The target is a bacterial benzil reductase, (S)-benzoin forming: MKYFIVTGASKGLGEATVRQLLKKGHHLICIARNENETLKEEARLAGAEITMLQEDLSKSERVTGIVQYVLAKIEEENRMEEIYFINNAGMVDPIKPAGSADGVLMTKAVHLNLLTPMLFTNEFIRLTEAWDCKKMIVNISSGAANNPMYGWNTYCSTKAGLDMFTKSVGLEQKEASHPTTILAFSPGVMDTDMQGVIRASDKEDFSAVNKFQHYYQSGELRSPGFVAEKMLDLILTKDVDNGRIYDIKEFI

The starting binder is a 122-residue nanobody (VHH): QVQLQESGGGLVQAGGSLRLSCAASGNIYAALVGGWYRQAPGKERELVAGIDQFDESNYADSVKGRFTISRDNAKNTVYLQMNSLKPEDTAVYYCAVSILSPDIDGSSELYWGQGTQVTVSS

Predicted starting complex, target first:
């Protein structure tokens, strides 16, 4: 049995990733605020196993309990060959220049985009230290980690932090007896609800808004299915470097 | 827009064979997963056979060895070959196909056929 834990699994890249993993011998553990009834039925047709957990991952106090529950269930089944943890949940709000952002939204963004993946990773490694199977953590990052944009000070900071965390954990795991492979993947510009939020921004808050409106109008957005295909080809079929930050552009 | 067209049902004697077809048409990038459900009178709908995007199949225990699911990706068509039919196979058969289309933001959707009656006489 191959286990795939996917956050933000109900829509966008998370949904597309889960959908492409639906096959016999796979168990998808989807963590999202909303259930996805289409994925449940698709899993049935594919002969895949699926578990759906409704959680708000901006509430970082719940993270340890979620990981403990999931890993205890996997361990009880005693069927694990490989385990993948895909930290995909994220948000772009607030989109404001410094001094104009809502502090509650900034806190939520730091929790969802950075703290929760860090806590998942920390607890996953702690609880699976003795497990002698293939273990992988994939952090969904962004080009924003390295390219500042007006109005994205929170978002850029969370993704830069996630990239540095990934590199640091990757270095540490090279010394482990039963290492977890950790990587980041930057998916590029996709046609998702997140892009809808970006395009709805005022120019005063996000000076690049016209650029992202142009991506939508011209049909230059990548589909989540295309991005998921490239990411899954990397993580399932290639030798990956522990702690490396990958970008979709490397596979186009 | 995507449309499903089912065919191949009807009346057959016990021990006979039928082949159901479910053809998808319209603006389709790919058909991902597919399968067949059935519902007999007074019973709940049950999965009969499924096929994943890698052409690997799975079956309900009641039809293993008698039914074969297959797919023609060039025609966007899913087939159910039903051999050694029994009176208990009498039901309305529904195809279901997950389809990736350019009309929907790059996501797939699950489509259902209208249902095809299969009647197996003793």
């Amino acid at each position: 049995m191959k286990y795939f834990i996917v956050t933000g699994a109900s829509k966008g890249l998370g949904e597309a990733t889960v959908r492409q993993l639906l096959k016999k011998g796979h168990h998808l553990i989807c963590i999202a605020r909303n259930e996805n009834e289409t994925l449940k039925e698709e899993a049935r047709l594919a002969g895949a196993e699926i578990t759906m957990l409704q959680e708000d991952l901006s509430k970082s106090e719940r993270v340890t309990g979620i990981v403990q529950y999931v890993l205890a269930k996997i361990e009880e089944e005693n069927r694990m060959e490989e385990i993948y943890f895909i930290n995909n949940a994220g948000m772009v709000d607030p989109i404001k220049p410094a001094g104009s952002a809502d502090g509650v939204l900034m806190t939520k963004a730091v929790h969802l985009n950075l703290l929760t993946p860090m806590l998942f990773t920390n607890e996953f490694i702690r609880l699976t230290e003795a497990w002698d199977c293939k273990k992988m953590i994939v952090n969904i990052s962004s080009g924003a980690a390295n390219n500042p944009m007006y109005g994205w000070n929170t978002y850029c900071s969370t993704k830069a932090g996630l990239d540095m965390f990934t590199k640091s954990v990757g270095l540490e795991q090279k010394e482990a007896s039963h290492p977890t492979t950790i990587l980041a993947f930057s998916p590029g510009v996709m046609d998702t609800d997140m892009q809808g939020v970006i395009r709805a921004s005022d120019k005063e808050d996000f000076s690049a808004v016209n650029k992202f409106q142009h991506y939508y109008q011209s049909g230059e957005l990548r589909s989540p299915g295309f991005v998921a295909e490239k990411m899954l080809d990397l993580i399932l079929t290639k030798d990956v470097d522990n702690g490396r930050i990958y970008d979709i552009k490397e596979f186009i | 827009q995507v449309q499903l067209q089912e065919s191949g049902g009807g009346l057959v004697q016990a021990g006979g064979s039928l082949r159901l077809s479910c053809a998808a048409s319209g603006n389709i990038y790919a058909a991902l997963v597919g399968g067949w459900y059935r519902q007999a009178p007074g019973k709940e709908r049950e999965l009969v056979a499924g096929i994943d995007q890698f052409d690997e199949s799975n079956y309900a225990d009641s039809v293993k060895g008698r039914f074969t699911i297959s797919r023609d990706n060039a025609k966007n068509t899913v087939y159910l070959q039903m051999n050694s039919l029994k009176p208990e196979d009498t039901a309305v058969y529904y195809c279901a196909v997950s389809i990736l289309s350019p009309d929907i933001d790059g996501s797939s959707e699950l489509y259902w056929g209208q249902g095809t009656q299969v009647t197996v006489s003793s």

Numbering is sequential along each chain, with no antibody scheme applied. The site is mostly helical, with the target's L45 and A46 providing a hydrophobic patch among polar residues such as R19, Q20, E41 and E42, and K23 on a nearby loop. The binder starts with V33, Y37 and A96 against target L45, hydrogen bonds to E41 and E42, and a salt bridge from its E56 to target K23. All structures here are predicted, and every binding outcome is computed from them rather than measured.

## Trial 1: N58W

With N58W, binding is expected to fall sharply relative to the current lead, the starting design. In the binder's CDR2, N58 hydrogen-bonds to the backbone of target L45. The tryptophan variant has no reliable docked structure, so its contacts are unknown. A bulky ring probably fits poorly where a small amide meets the target's main chain.

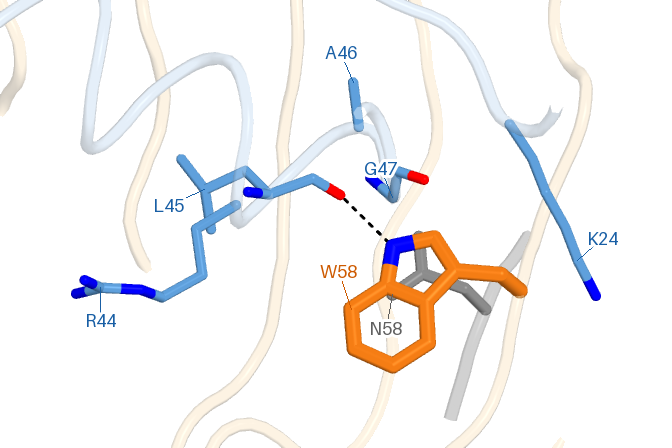
N58W near target R44, L45 and A46, with the old side chain gray, the new one orange and target residues blue. These views use one predicted model apiece and draw its polar contacts as dashes; the description keeps to bonds found in a majority of the models.

## Trial 2: S98T

The binder bearing S98T is predicted to engage the target far less tightly than the current lead does. S98 in CDR3 both touches and hydrogen-bonds to target E42. Threonine keeps the hydroxyl, yet the complex can no longer be modelled confidently, which suggests little room for its extra methyl group.

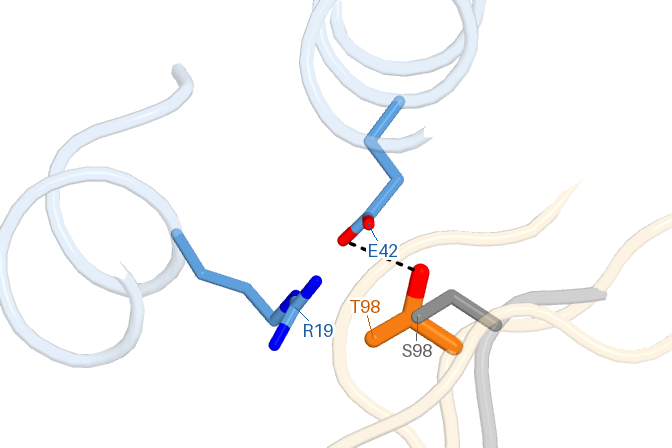
S98T with target R19 and E42.

## Trial 3: L32P+N58S+S98D

L32P+N58S+S98D is predicted to reduce affinity greatly. The original binder residues contact target R19, the L45 backbone and E42, respectively, and the variant has no dependable pose. Proline could distort CDR1, serine might not reach the backbone, and aspartate would put one negative charge beside another. This trial cannot separate those effects.

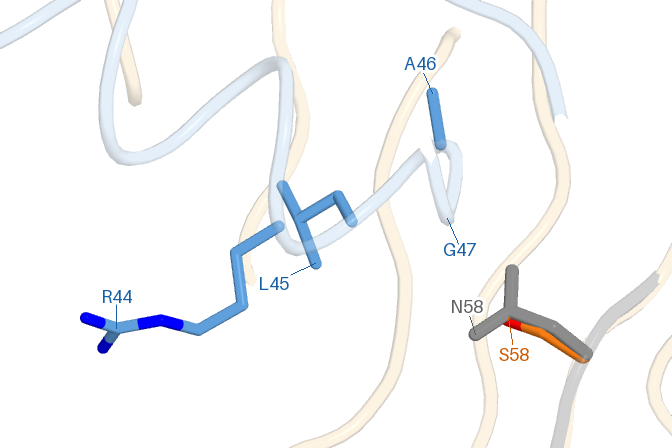
N58S near target R44, L45, A46 and G47, with the variant laid onto the earlier design's pose.

## Trial 4: F54W

Once F54W is in place, binding is expected to increase over the current lead. F54 in CDR2 only grazes target Q20, whereas tryptophan rests against both Q20 and K23. The larger ring plausibly covers more of their side chains, outweighing the loss of binder Q53's hydrogen bond to the Q20 backbone. F54W is carried forward.

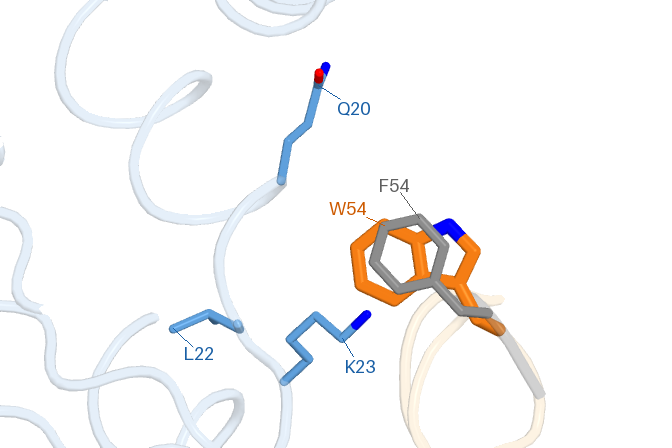
F54W with target Q20, L22 and K23.

## Trial 5: A31V

The binder with A31V is modelled as holding the target more tightly than the current lead. Neither alanine nor valine at this CDR1 position makes a consistent target contact, so the contacts do not explain the gain. An effect on loop shape is possible. A31V is kept.

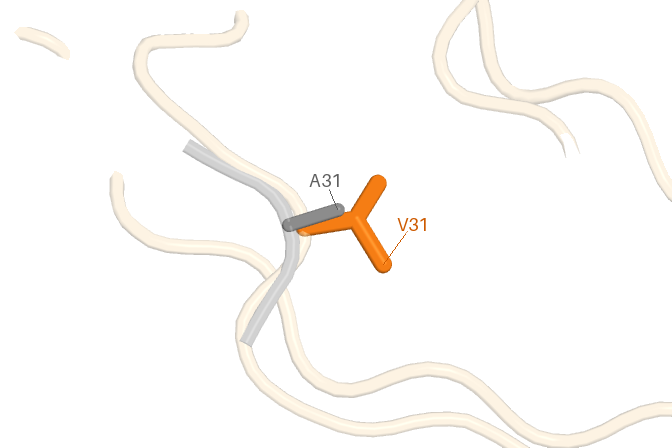
A31V, with no target residue close enough to be drawn.

## Trial 6: Q53Y

Q53Y is a strongly affinity-reducing change in this prediction. In the current lead, Q53 of CDR2 hydrogen-bonds to the backbone of target R19. Tyrosine instead lies against Q20 and hydrogen-bonds to E229. Binder W54 and N58 gain hydrogen bonds to the target backbone, while binder I51 loses a main-chain hydrogen bond with target L45. That loss may matter, but the contacts do not clearly account for so large a drop.

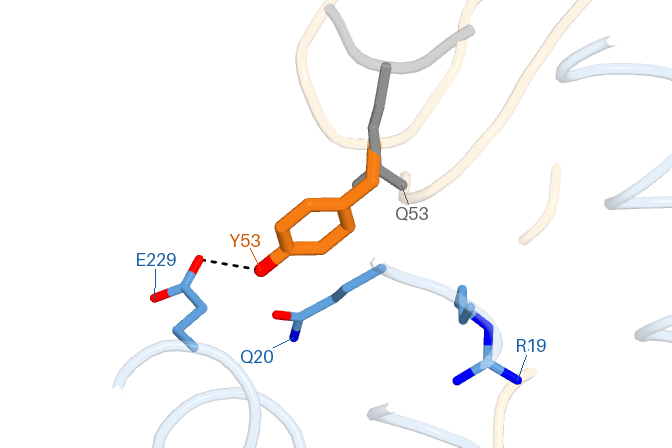
Q53Y with target R19, Q20 and E229.

## Trial 7: S98V

With S98V, binding is expected to drop far below that of the current lead, and no trustworthy pose emerges. Valine cannot make serine's hydrogen bond to target E42. It also shares threonine's branched shape, so crowding is a reasonable explanation for both results.

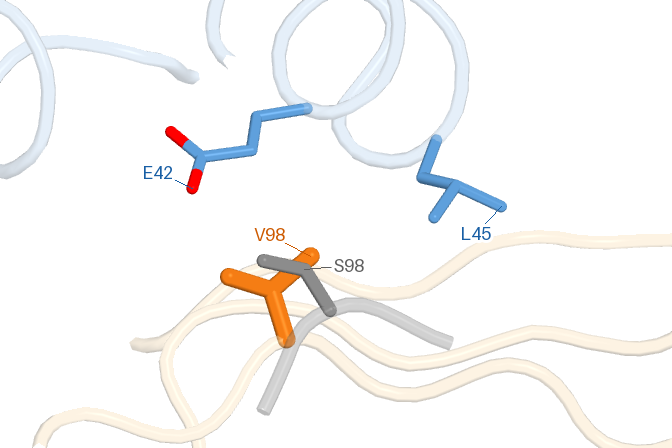
S98V with target E42 and L45.

## Trial 8: D105G

The binder carrying D105G is predicted to engage the target about as tightly as the current lead. D105 in CDR3 merely brushes target D191 and P224, and glycine makes no lasting contact. The side chain appears to contribute little, and the lead retains D105.

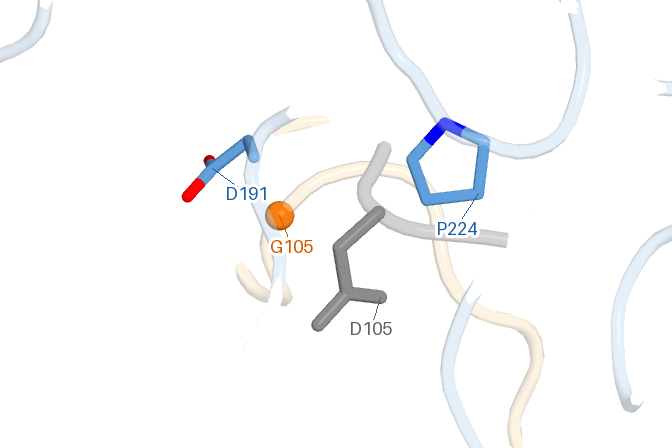
D105G with target D191 and P224.

## Trial 9: S107Y

S107Y is computed to lower affinity. S107 in CDR3 makes only marginal contact with target R19. Tyrosine reaches E15 and hydrogen-bonds to the G12 backbone, while binder S108 gains packing against R19. These added contacts do not explain the decline, though accommodating the ring might strain the loop.

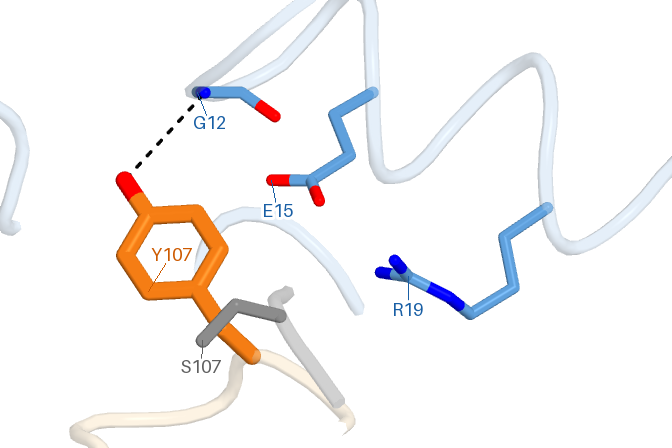
S107Y with target G12, E15 and R19.

## Trial 10: V33I+S108A+L110V

With V33I+S108A+L110V, binding is expected to rise relative to the current lead. In CDR1, isoleucine keeps valine's contacts with target E42 and L45 and adds L22 and A46, plausibly filling the hydrophobic patch better. In CDR3, A108 gives up serine's hydrogen bonds to R19 and E42 but rests against R19, and V110 touches E41 as leucine did.

Elsewhere, binder Y37 gains packing on target E41, and N58 gains a hydrogen bond to the A46 backbone. The binder's I51 loses its main-chain bond to L45, and W54 loses its packing on Q20. No single substitution can be credited, and all three are carried forward.

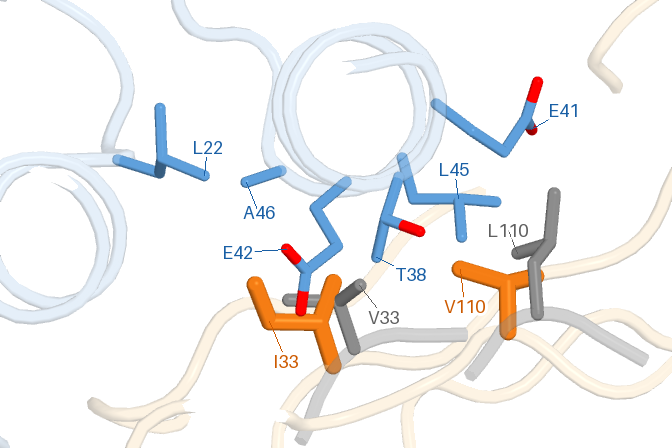
V33I and L110V with target L22, T38, E41, E42, L45 and A46.

## Trial 11: Q53Y

The binder bearing Q53Y on this background is predicted to grip the target more tightly than the current lead. Glutamine's bond to the target R19 backbone gives way to a tyrosine that packs against R19, Q20 and E229 and hydrogen-bonds to the latter two. Binder L32 gains contact with R19, and W54 packs on Q20 and bonds to its backbone, while I33, Y37 and A108 each lose a packing contact.

The same substitution fares badly in trial 6, and only the three substitutions from trial 10 distinguish the backgrounds. They may let the ring seat more fully, and the I51 bond is no longer there to lose. Q53Y is kept.

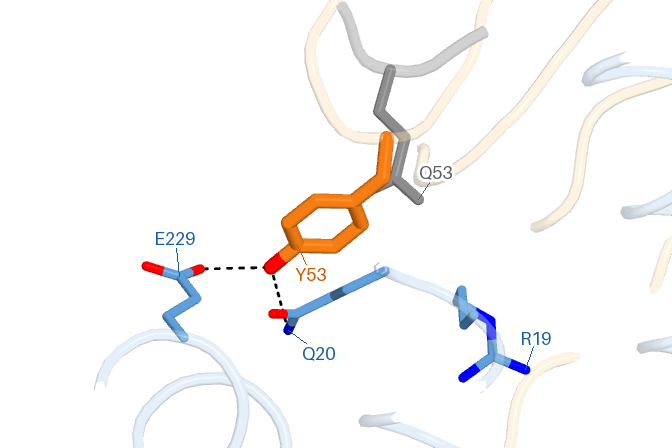
Q53Y with target R19, Q20 and E229.

## Trial 12: Y53V

Y53V is predicted to be affinity-reducing. Valine still touches target R19 and Q20, but makes neither of tyrosine's hydrogen bonds and does not reach E229. Packing alone seems insufficient to replace the ring and its hydroxyl.

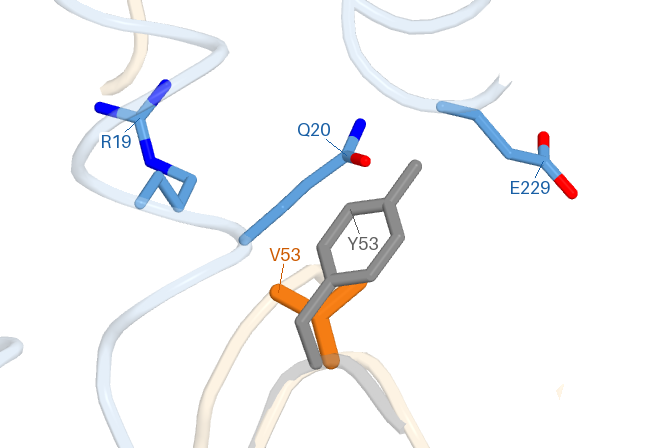
Y53V with target R19, Q20 and E229.

## Trial 13: Y53L

Once Y53L is introduced, binding is expected to weaken relative to the current lead. Of tyrosine's contacts, leucine preserves only the packing on target Q20. Binder W54 also loses E229, although I33 regains A46. Extra aliphatic length apparently does not suit these polar partners.

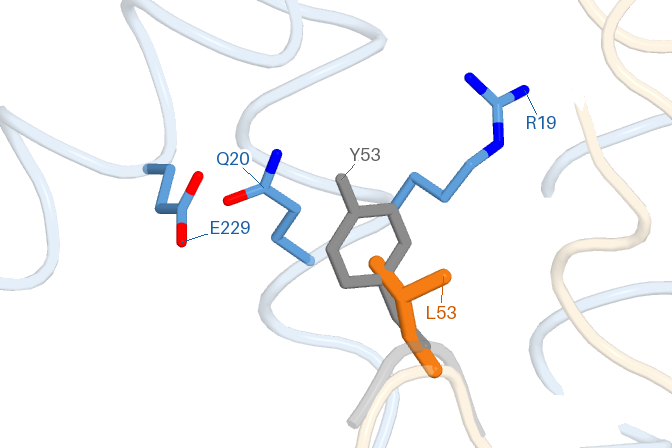
Y53L with target R19, Q20 and E229.

## Trial 14: G34R

The binder with G34R is modelled as engaging the target less tightly than the current lead. Glycine and arginine at this CDR1 position both make only glancing contact with target L45, and binder D52 gains contact with K23. The contacts leave the loss unexplained, though a long, charged side chain may sit awkwardly beside a hydrophobic patch.

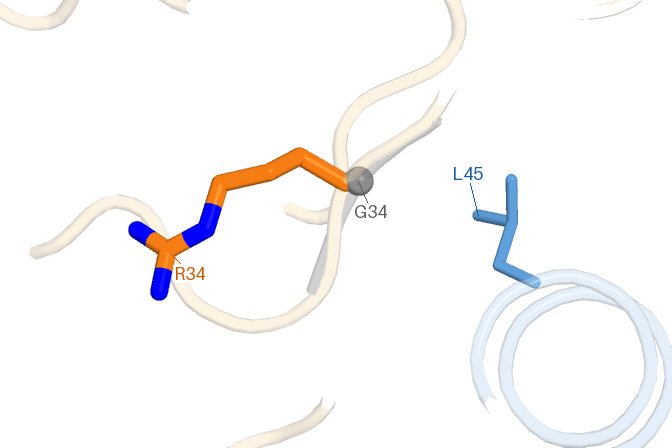
G34R with target L45.

## Trial 15: Y53T

Y53T is predicted to cut affinity sharply. Threonine scarcely reaches target R19 and Q20, and both of tyrosine's hydrogen bonds disappear. Binder W54 loses its packing on Q20 and E229, and A108 loses a backbone hydrogen bond to T38, while I33 regains A46. A hydroxyl on so short a side chain probably cannot span the gap.

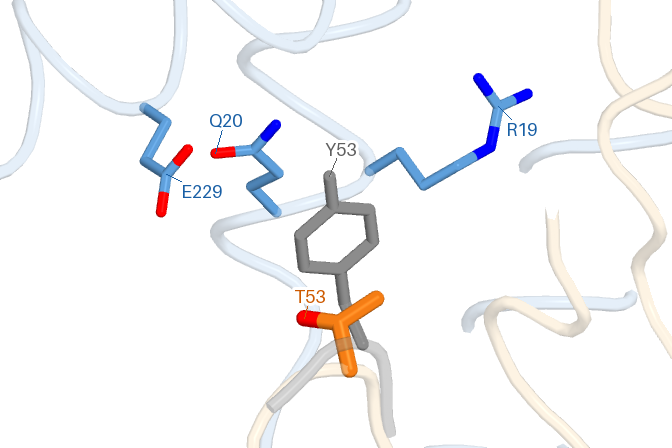
Y53T with target R19, Q20 and E229.

## The overall best design

The best design comes from trial 11 and carries A31V+V33I+Q53Y+F54W+S108A+L110V. It has a confidently modelled interface and is predicted to bind far better than the starting nanobody.

Its sequence is: QVQLQESGGGLVQAGGSLRLSCAASGNIYAVLIGGWYRQAPGKERELVAGIDYWDESNYADSVKGRFTISRDNAKNTVYLQMNSLKPEDTAVYYCAVSILSPDIDGSAEVYWGQGTQVTVSS

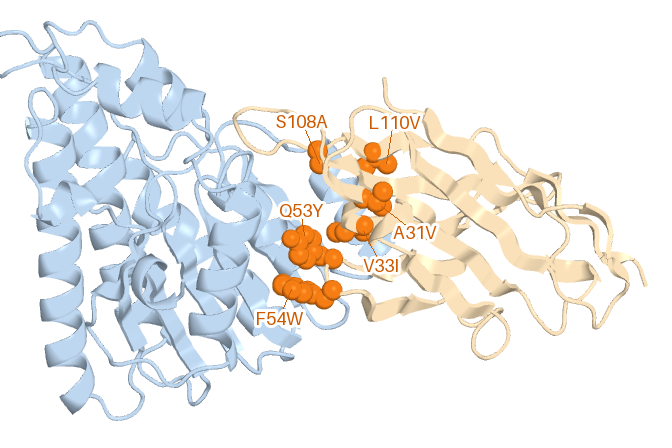
The final complex, with the target pale blue, the binder pale orange and side chains that differ from the start as orange spheres.

## What this target wants

The predictions favor hydrophobic cover for target L45, supplied by binder I33, Y37, L47 and A96, with polar anchors around it. These are binder Y37 to target E41, S98 to E42, E56 to K23, and N58 to the backbone of L45 and A46. Binder V110 and W112 add packing against E41.

At target R19, Q20 and E229, the models prefer large aromatics that can also hydrogen-bond: tryptophan at binder position 54 and tyrosine at 53, the latter favored only with V33I+S108A+L110V present. Valine is preferred to alanine at 31, for reasons the contacts do not reveal.

The predictions argue against branching at binder position 98, tryptophan at 58, arginine at 34, tyrosine at 107, and valine, leucine or threonine in place of Y53. Extra contacts alone do not guarantee better predicted binding, so the models favor side chains that fit their surroundings while preserving the small polar anchors at 58 and 98.